The starting design was a 90-residue helical minibinder that sat with its second and third helices against its target, a cytoplasmic protein. All structures and binding changes described here came from computation, and none was measured in the lab.

Target sequence: MYLRPDEVARVLEKVGFTVDVVTQKAYGYRRGENYVYVNREARMGRTALVIHPTLKERSSTLAEPASDIKTCDHYQQFPLYLAGERHEHYGIPHGFSSRVALERYLNGLVMLPISRTCVFQ

Starting design: GLLDELVELFAGGDIQEGIAIMHSFLREYIRRVLRVRASREFNKIIDEFLIAFAKEFKKVRRRSREEIRRFIERELDEILRRLEEEARRQ

A model of the two together, with the target as the first chain:
């Protein structure tokens, strides 16, 4: 039902993301100031797209997250989750049921001010 | 700016959000200001700093807003110097 990780990666490339890193657990993708991970461990795709946690509020207006967080030691572009027992990196996971839905989401994400964080900086 | 926002977050108890913003800032500093790609060494430096920062902040969390500001400012100055030094080694 959900797009699989490699399908998510293909859509990211279609809308202008460029692969930055490939690991056993993750693909890291960059487009300008946006950075996202593809969760290669999401066999059924429910958690296949992982976005930066500082974008959670903006992202939630576009699509409901699959869960509160997704931790992975390979998400090194993302911050550490210090409330957990292990200090792994984390992001906010999403799953999409169609390429069109994902493309719409990604275009909306780019159209938003990418960094409330950058504005603060 | 950044320091004011971090003071608001940390003084208000939003520590994880403050750490996330610092992390994002430090990585963008490496990319945009130092103009190098983040290596394993940079990742380790940032992660170790933020872990230590969070531990040390717990000791000052109940202090005045000005004391918290000085703590954050001092820690940021130190990590930026450390990242600049690592960038010269690359």
């Amino acid at each position: 039902m959900y797009l699989r990780p490699d399908e998510v990666a293909r859509v990211l490339e279609k809308v202008g993301f460029t692969v930055d890193v490939v690991t056993q657990k993750a693909y890291g993708y960059r487009r300008g100031e946006n950075y996202v991970y593809v969760n290669r461990e999401a066999r059924m795709g429910r958690t296949a797209l992982v976005i930066h946690p500082t974008l959670k509020e903006r992202s939630s207006t576009l699509a409901e997250p699959a869960s509160d967080i997704k931790t992975c030691d390979h998400y090194q572009q993302f911050p550490l989750y210090l409330a957990g027992e292990r200090h792994e990196h984390y992001g906010i996971p999403h799953g999409f049921s169609s390429r069109v839905a994902l493309e719409r989401y990604l275009n909306g994400l780019v159209m938003l001010p990418i960094s409330r964080t950058c504005v603060f900086q | 700016g950044l320091l004011d926002e971090l003071v608001e977050l940390f003084a208000g108890g939003d520590i994880q959000e403050g750490i996330a913003i610092m992390h994002s800032f430090l990585r963008e500093y490496i990319r945009r200001v130092l103009r190098v790609r983040a290596s394993r060494e940079f990742n380790k430096i940032i992660d170790e700093f933020l872990i230590a920062f969070a531990k040390e902040f717990k000791k000052v969390r109940r202090r005045s807003r000005e004391e918290i500001r000085r703590f954050i400012e001092r820690e940021l100055d130190e990590i930026l110097r450390r990242l600049e030094e690592e960038a010269r080694r690359q």

Along helix 2, binder residues Q16, I19, A20, H23 and R27 followed a target loop running from Q76 to L82, while R31 and R32 lay near target R30 and E33. From helix 3, binder N43, D47 and I51 met target Q76, L80, H87 and H89. Each mutant carried two binder edits and was compared with the best design so far, initially the starting design.

The first mutant combined G1->K and Q16->E. G1 had no lasting target contact, whereas Q16 hydrogen-bonded to the backbone of target L80 and L82 and rested against Y81 and Y90. The modelled interface was essentially unchanged, and neither edit was kept. K1 stayed clear of the target, and E16 only grazed its Y81 and A83. The contacts do not explain why losing the hydrogen bonds cost so little.

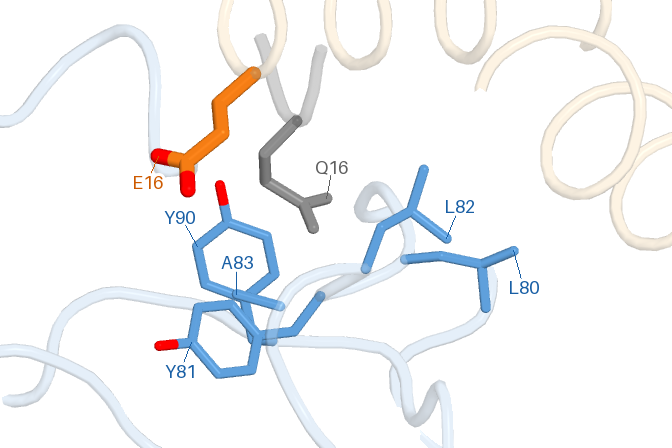
Q16->E beside target L80, Y81, L82, A83 and Y90, with the old side chain gray, the new one orange and target residues blue. Only one of the repeated predictions is pictured each time, with dashes for its possible hydrogen bonds; only those that persist from model to model count as bonds in the text.

R32->Y and D47->N replaced a salt bridge to target E33 and an aspartate that touched target L80 and hydrogen-bonded to H89. Predicted stability stayed about level, so the starting design remained. Y32 hydrogen-bonded to target E33, perhaps standing in for the salt bridge, and N47 kept the L80 contact without the H89 bond.

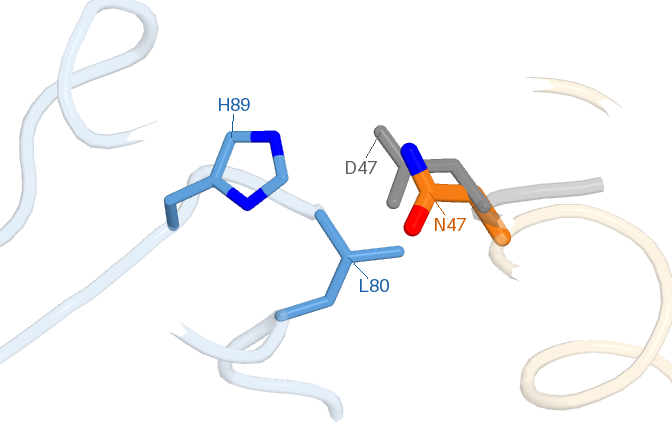
D47->N with target L80 and H89.

R27->E came with I51->V. R27 had hydrogen-bonded to target Q77 and the Q76 backbone, and I51 had leaned on target L80 and H87. The pair was predicted to destabilize the complex and was dropped. No reliable binding mode emerged. Glutamate cannot donate arginine's hydrogen bonds and valine has less reach than isoleucine, so either could have been responsible.

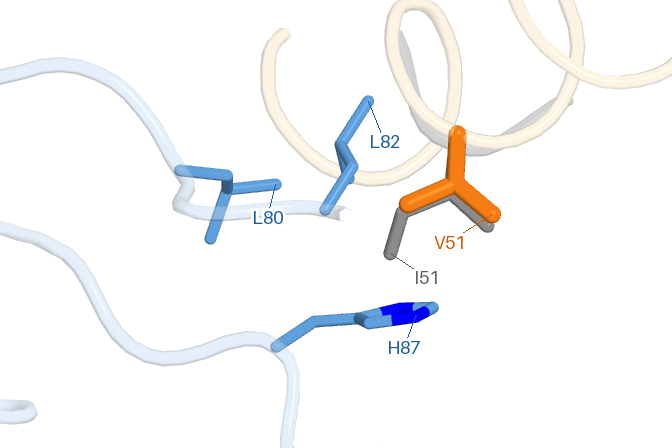
I51->V with target L80, L82 and H87.

E5->R changed a helix 1 residue away from the target, and H23->E replaced a histidine that lay against target F78 and P79 and bonded to the F78 backbone. The modelled interface deteriorated, and the mutant was set aside. Its placement was uncertain, plausibly because a carboxylate is a poor substitute for a ring against these nonpolar residues.

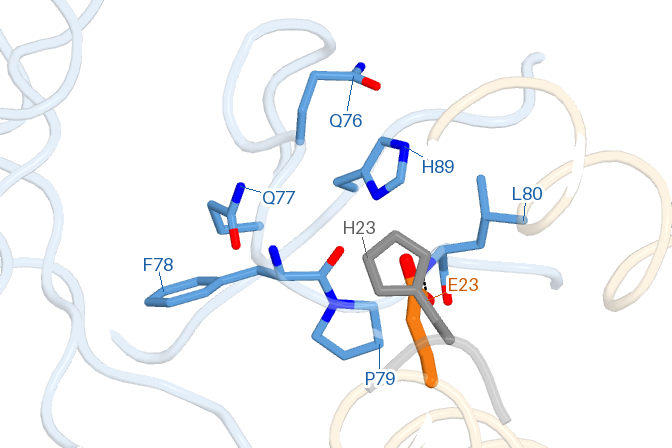
H23->E with target Q76 to L80 and H89.

H23->Y altered the same histidine, alongside I21->L at a helix 2 residue that just brushed target T54. This too was predicted to destabilize the complex and was not kept. The binder could not be placed reliably. Tyrosine retains a ring but may be too long for the site, although the leucine's share is unknown.

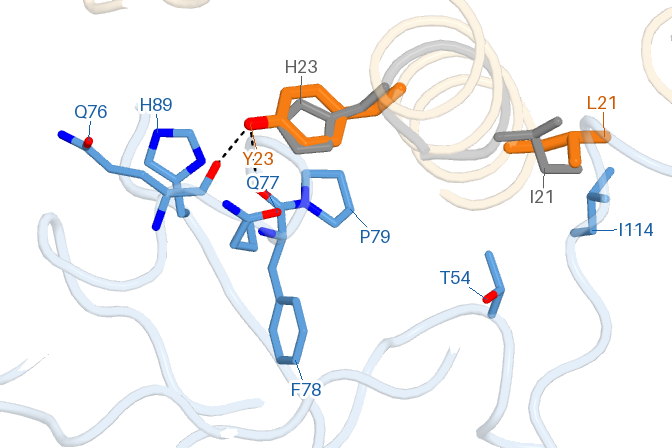
H23->Y and I21->L with target T54, Q76 to P79, H89 and I114.

G1->D, at the free N-terminus, was paired with A20->F, where the alanine's methyl group sat against target P79. The modelled interface deteriorated sharply, ruling the mutant out. With no trustworthy pose to inspect, crowding by the phenyl ring was the likeliest reading.

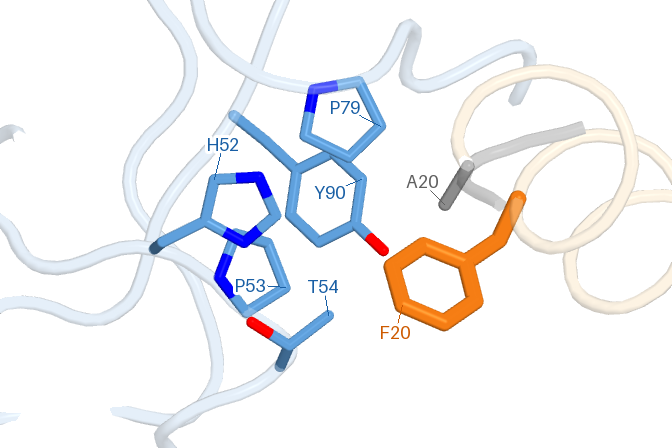
A20->F with target H52, P53, T54, P79 and Y90.

A20->R changed that alanine again, and N43->H replaced a hydrogen-bond partner of target Q76. A large destabilization was predicted, and both edits were discarded. The binder found no dependable position. Arginine may have been too bulky beside target P79, and the histidine may have added to the damage.

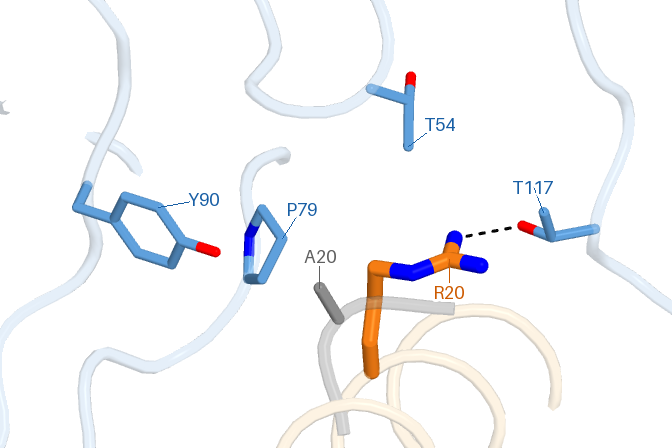
A20->R with target T54, P79, Y90 and T117.

G1->S and L76->P, the latter in helix 4, changed two residues with no lasting target contact. Together they were predicted to stabilize the complex, and this became the best design so far. Neither new residue touched the target. Binder Q16 gained a hydrogen bond to target Y90, binder N43 lost its bond to target Q76, and binder R37 approached the like-charged target R30. Proline disrupts helices and might have adjusted the fold, but the contacts give no clear explanation.

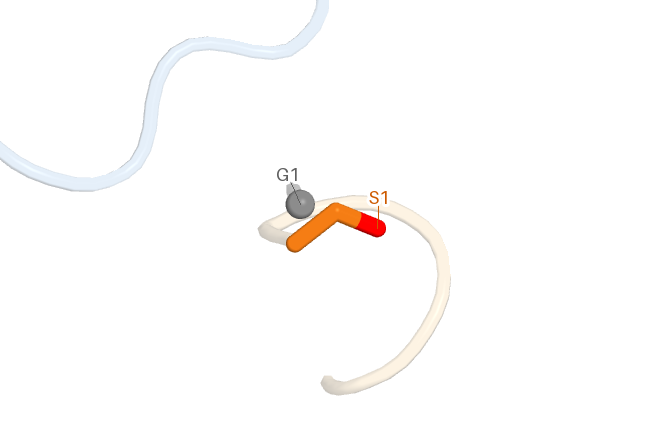
G1->S, with the old binder laid onto the new pose and no target residue near enough to draw.

On this new background, Q16->Y replaced the glutamine bonded to target L80, L82 and Y90, and R27->H replaced the arginine bonded to target Q77. The modelled interface deteriorated, and neither was retained. The binder shifted, leaving Y16 against target L82 and A83 and H27 against Q77, both without hydrogen bonds. The rings apparently fitted less well than the flexible polar side chains.

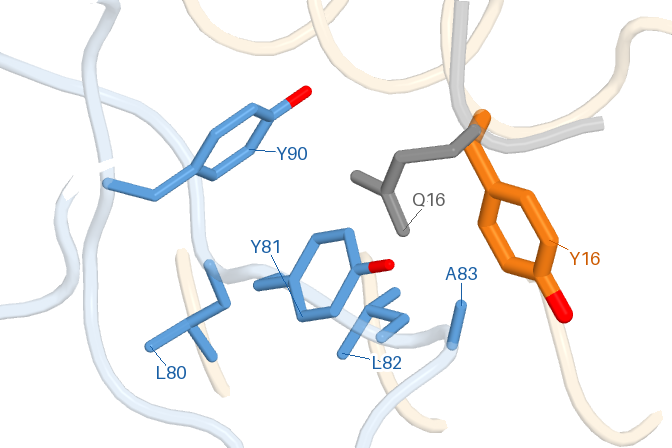
Q16->Y with target L80 to A83 and Y90.

Q16->Y was also combined with Y29->V, at a helix 2 tyrosine resting on target F120. The mutant was predicted to destabilize the complex and was rejected. Y16 again lay on target L82 and A83, while V29 no longer reached the target. The repeat cast suspicion on Y16, though lost aromatic packing may also have mattered.

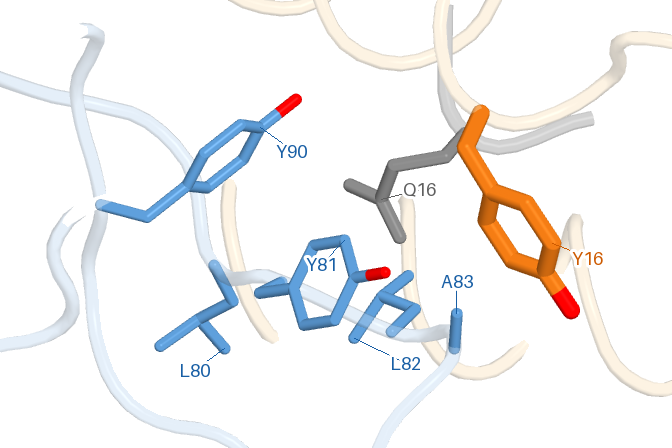
Q16->Y, from the mutant carrying Y29->V, with target L80 to A83 and Y90.

Q16->W and A20->F changed the loop-binding glutamine and the alanine, which now lightly touched target H52, P53, T54, P79 and Y90. The modelled interface deteriorated greatly, and the pair was dropped. No credible arrangement was found, probably because two large rings a helical turn apart held the helix off the target.

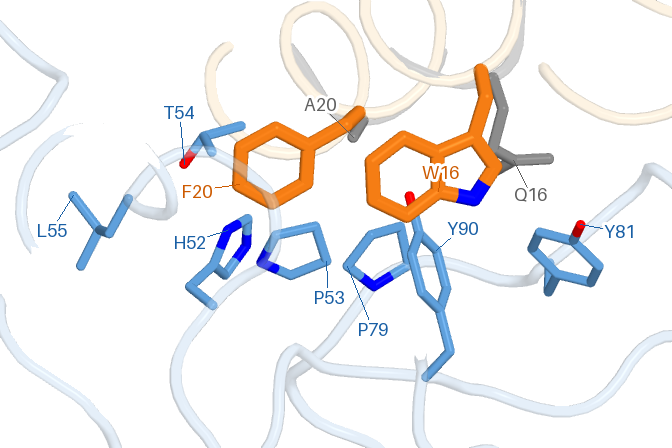
Q16->W and A20->F laid onto the earlier design's pose, with target H52 to L55, P79, Y81 and Y90.

A20->L changed the same alanine, while R31->Y replaced an arginine that formed a salt bridge with target E33 but lay near target R30. Destabilization was predicted, so the best design so far stood. L20 fitted against target P53, T54 and P79, and Y31 against E33, but binder Q16 lost its hold on target Y90. The larger residue at 20 may have pushed this part of the helix outward.

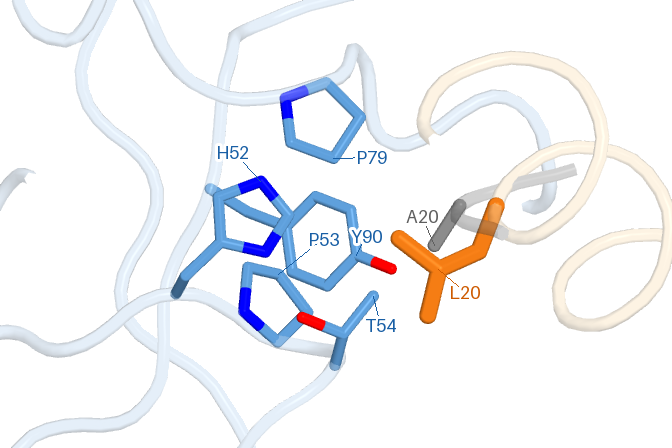
A20->L with target H52, P53, T54, P79 and Y90.

Q16->L and H23->Q changed the glutamine bonded to the target loop and the histidine lying on target F78 and P79. They were predicted to destabilize the complex severely and were not kept. The pose was unresolved. Leucine offers no polar group to the loop and glutamine no ring to F78, so both contacts may have suffered.

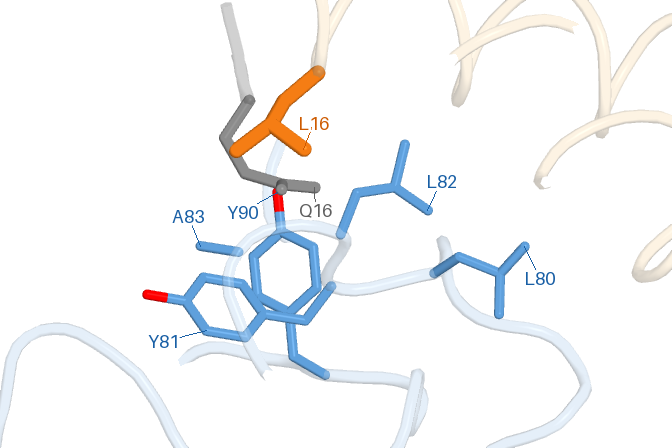
Q16->L with target L80 to A83 and Y90.

Q16->K altered that glutamine again, with I21->L at the edge of target T54. The modelled interface deteriorated steeply, and the mutant was abandoned. There was no reliable pose, but lysine is longer than glutamine and cannot accept hydrogen bonds, which may suit the loop poorly.

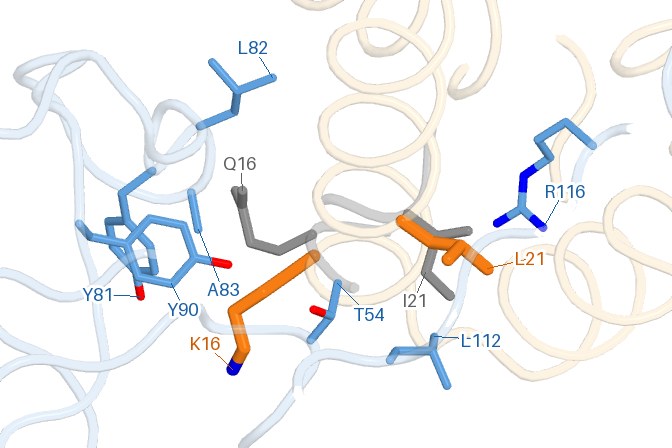
Q16->K and I21->L with target T54, Y81, L82, A83, Y90, L112 and R116.

E28->R changed a helix 2 residue that skimmed target I114, and D47->G removed a side chain resting on target L80. This was predicted to destabilize the complex and was not adopted. R28 lay against target I114, G47 hardly reached L80, and binder Q16 lost its bond to target Y90. Glycine probably gave up useful packing and may have loosened helix 3.

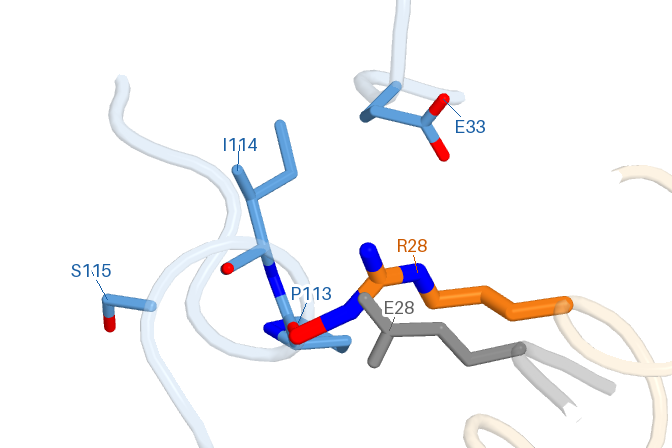
E28->R with target E33, P113, I114 and S115.

Q16->R and D47->G changed two residues that both contacted target L80. The modelled interface deteriorated markedly, and both were discarded. The binder had no well-defined position. Like lysine, arginine may be too long and wrongly charged for position 16, though the glycine could have contributed.

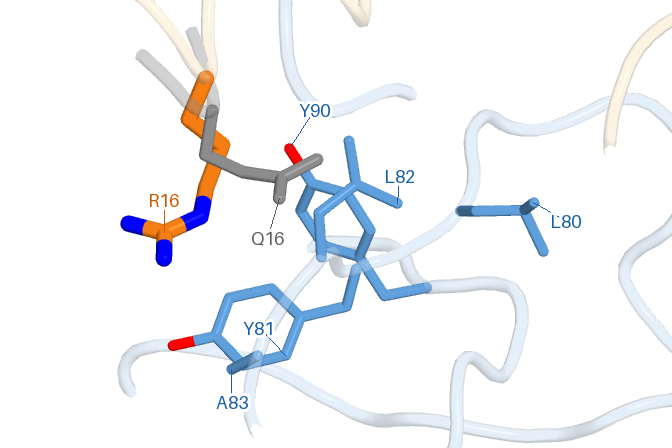
Q16->R with target L80 to A83 and Y90.

S24->A, at a helix 2 serine just touching target H52 and T54, was paired with E28->R beside target I114. The modelled interface improved, making this the best design so far. A24 kept the light contacts, and R28 formed a salt bridge with target E33 and a hydrogen bond to the L112 backbone. Charge pairing and alanine's preference for helices could both have helped, and the result pointed to D47->G as the earlier liability beside R28.

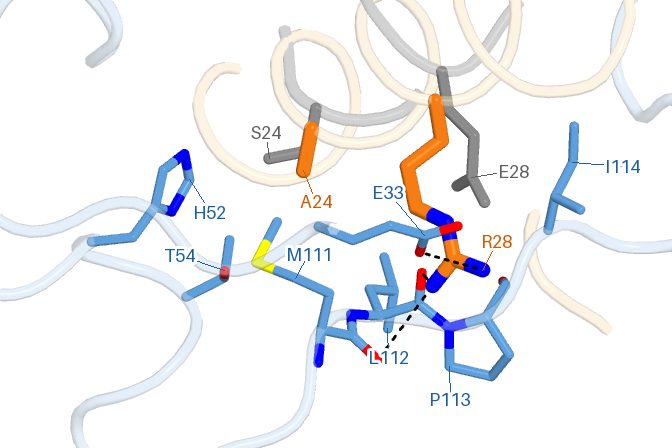
E28->R and S24->A with target E33, H52, T54 and M111 to I114.

I21->E and R31->Y were then added. I21 had grazed target T54 and L112, and R31 had lain against target E33, close to R30. The pair was predicted to stabilize the complex substantially and was kept. E21 settled against target T54, and Y31 against G32 and E33. Binder H23 gained a hydrogen bond to target H52 and the binder's A38 backbone gained one to Q77, while R28 lost its bond to target L112. Less repulsion from target R30 and a closer fit at T54 were plausible causes. Y31 had also accompanied A20->L, which now looked the likelier culprit in that mutant, but neither edit here was tested alone.

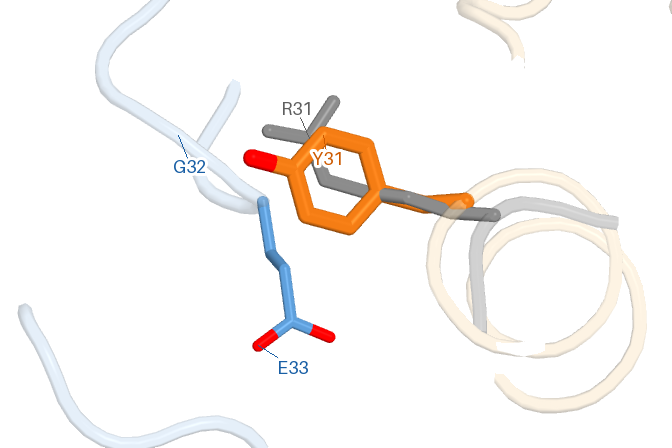
R31->Y with target G32 and E33.

This mutant was the best overall, with a confidently modelled interface predicted to be far better than the starting one. It carried G1->S, I21->E, S24->A, E28->R, R31->Y and L76->P.

Final design: SLLDELVELFAGGDIQEGIAEMHAFLRRYIYRVLRVRASREFNKIIDEFLIAFAKEFKKVRRRSREEIRRFIEREPDEILRRLEEEARRQ

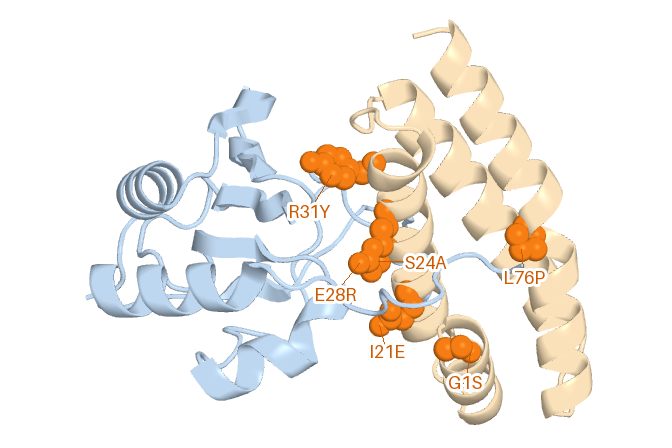
The final complex, with the target pale blue, the binder pale orange and side chains that differ from the start as orange spheres.

For this target, the predictions favor a helix laid closely along the Q76 to A83 loop. On the binder, that means glutamine at 16 for the loop backbone and target Y90 (glutamate was tolerated), a small residue at 20, histidine at 23 for target F78, P79 and H52, and arginine at 27 for target Q77. Binder I19, D47 and I51 cover target L82 and L80, with asparagine acceptable at 47, while L2, L6, F25 and I72 surround target F120 with nonpolar side chains. The gains near the interface came from alanine at 24 with arginine at 28, and from glutamate at 21 with tyrosine at 31, next to the salt bridge between binder R32 and target E33. Allowing for the paired edits, the predictions argue against aromatic, aliphatic or positive residues at 16, bulk at 20, replacing H23 or R27, and glycine at 47.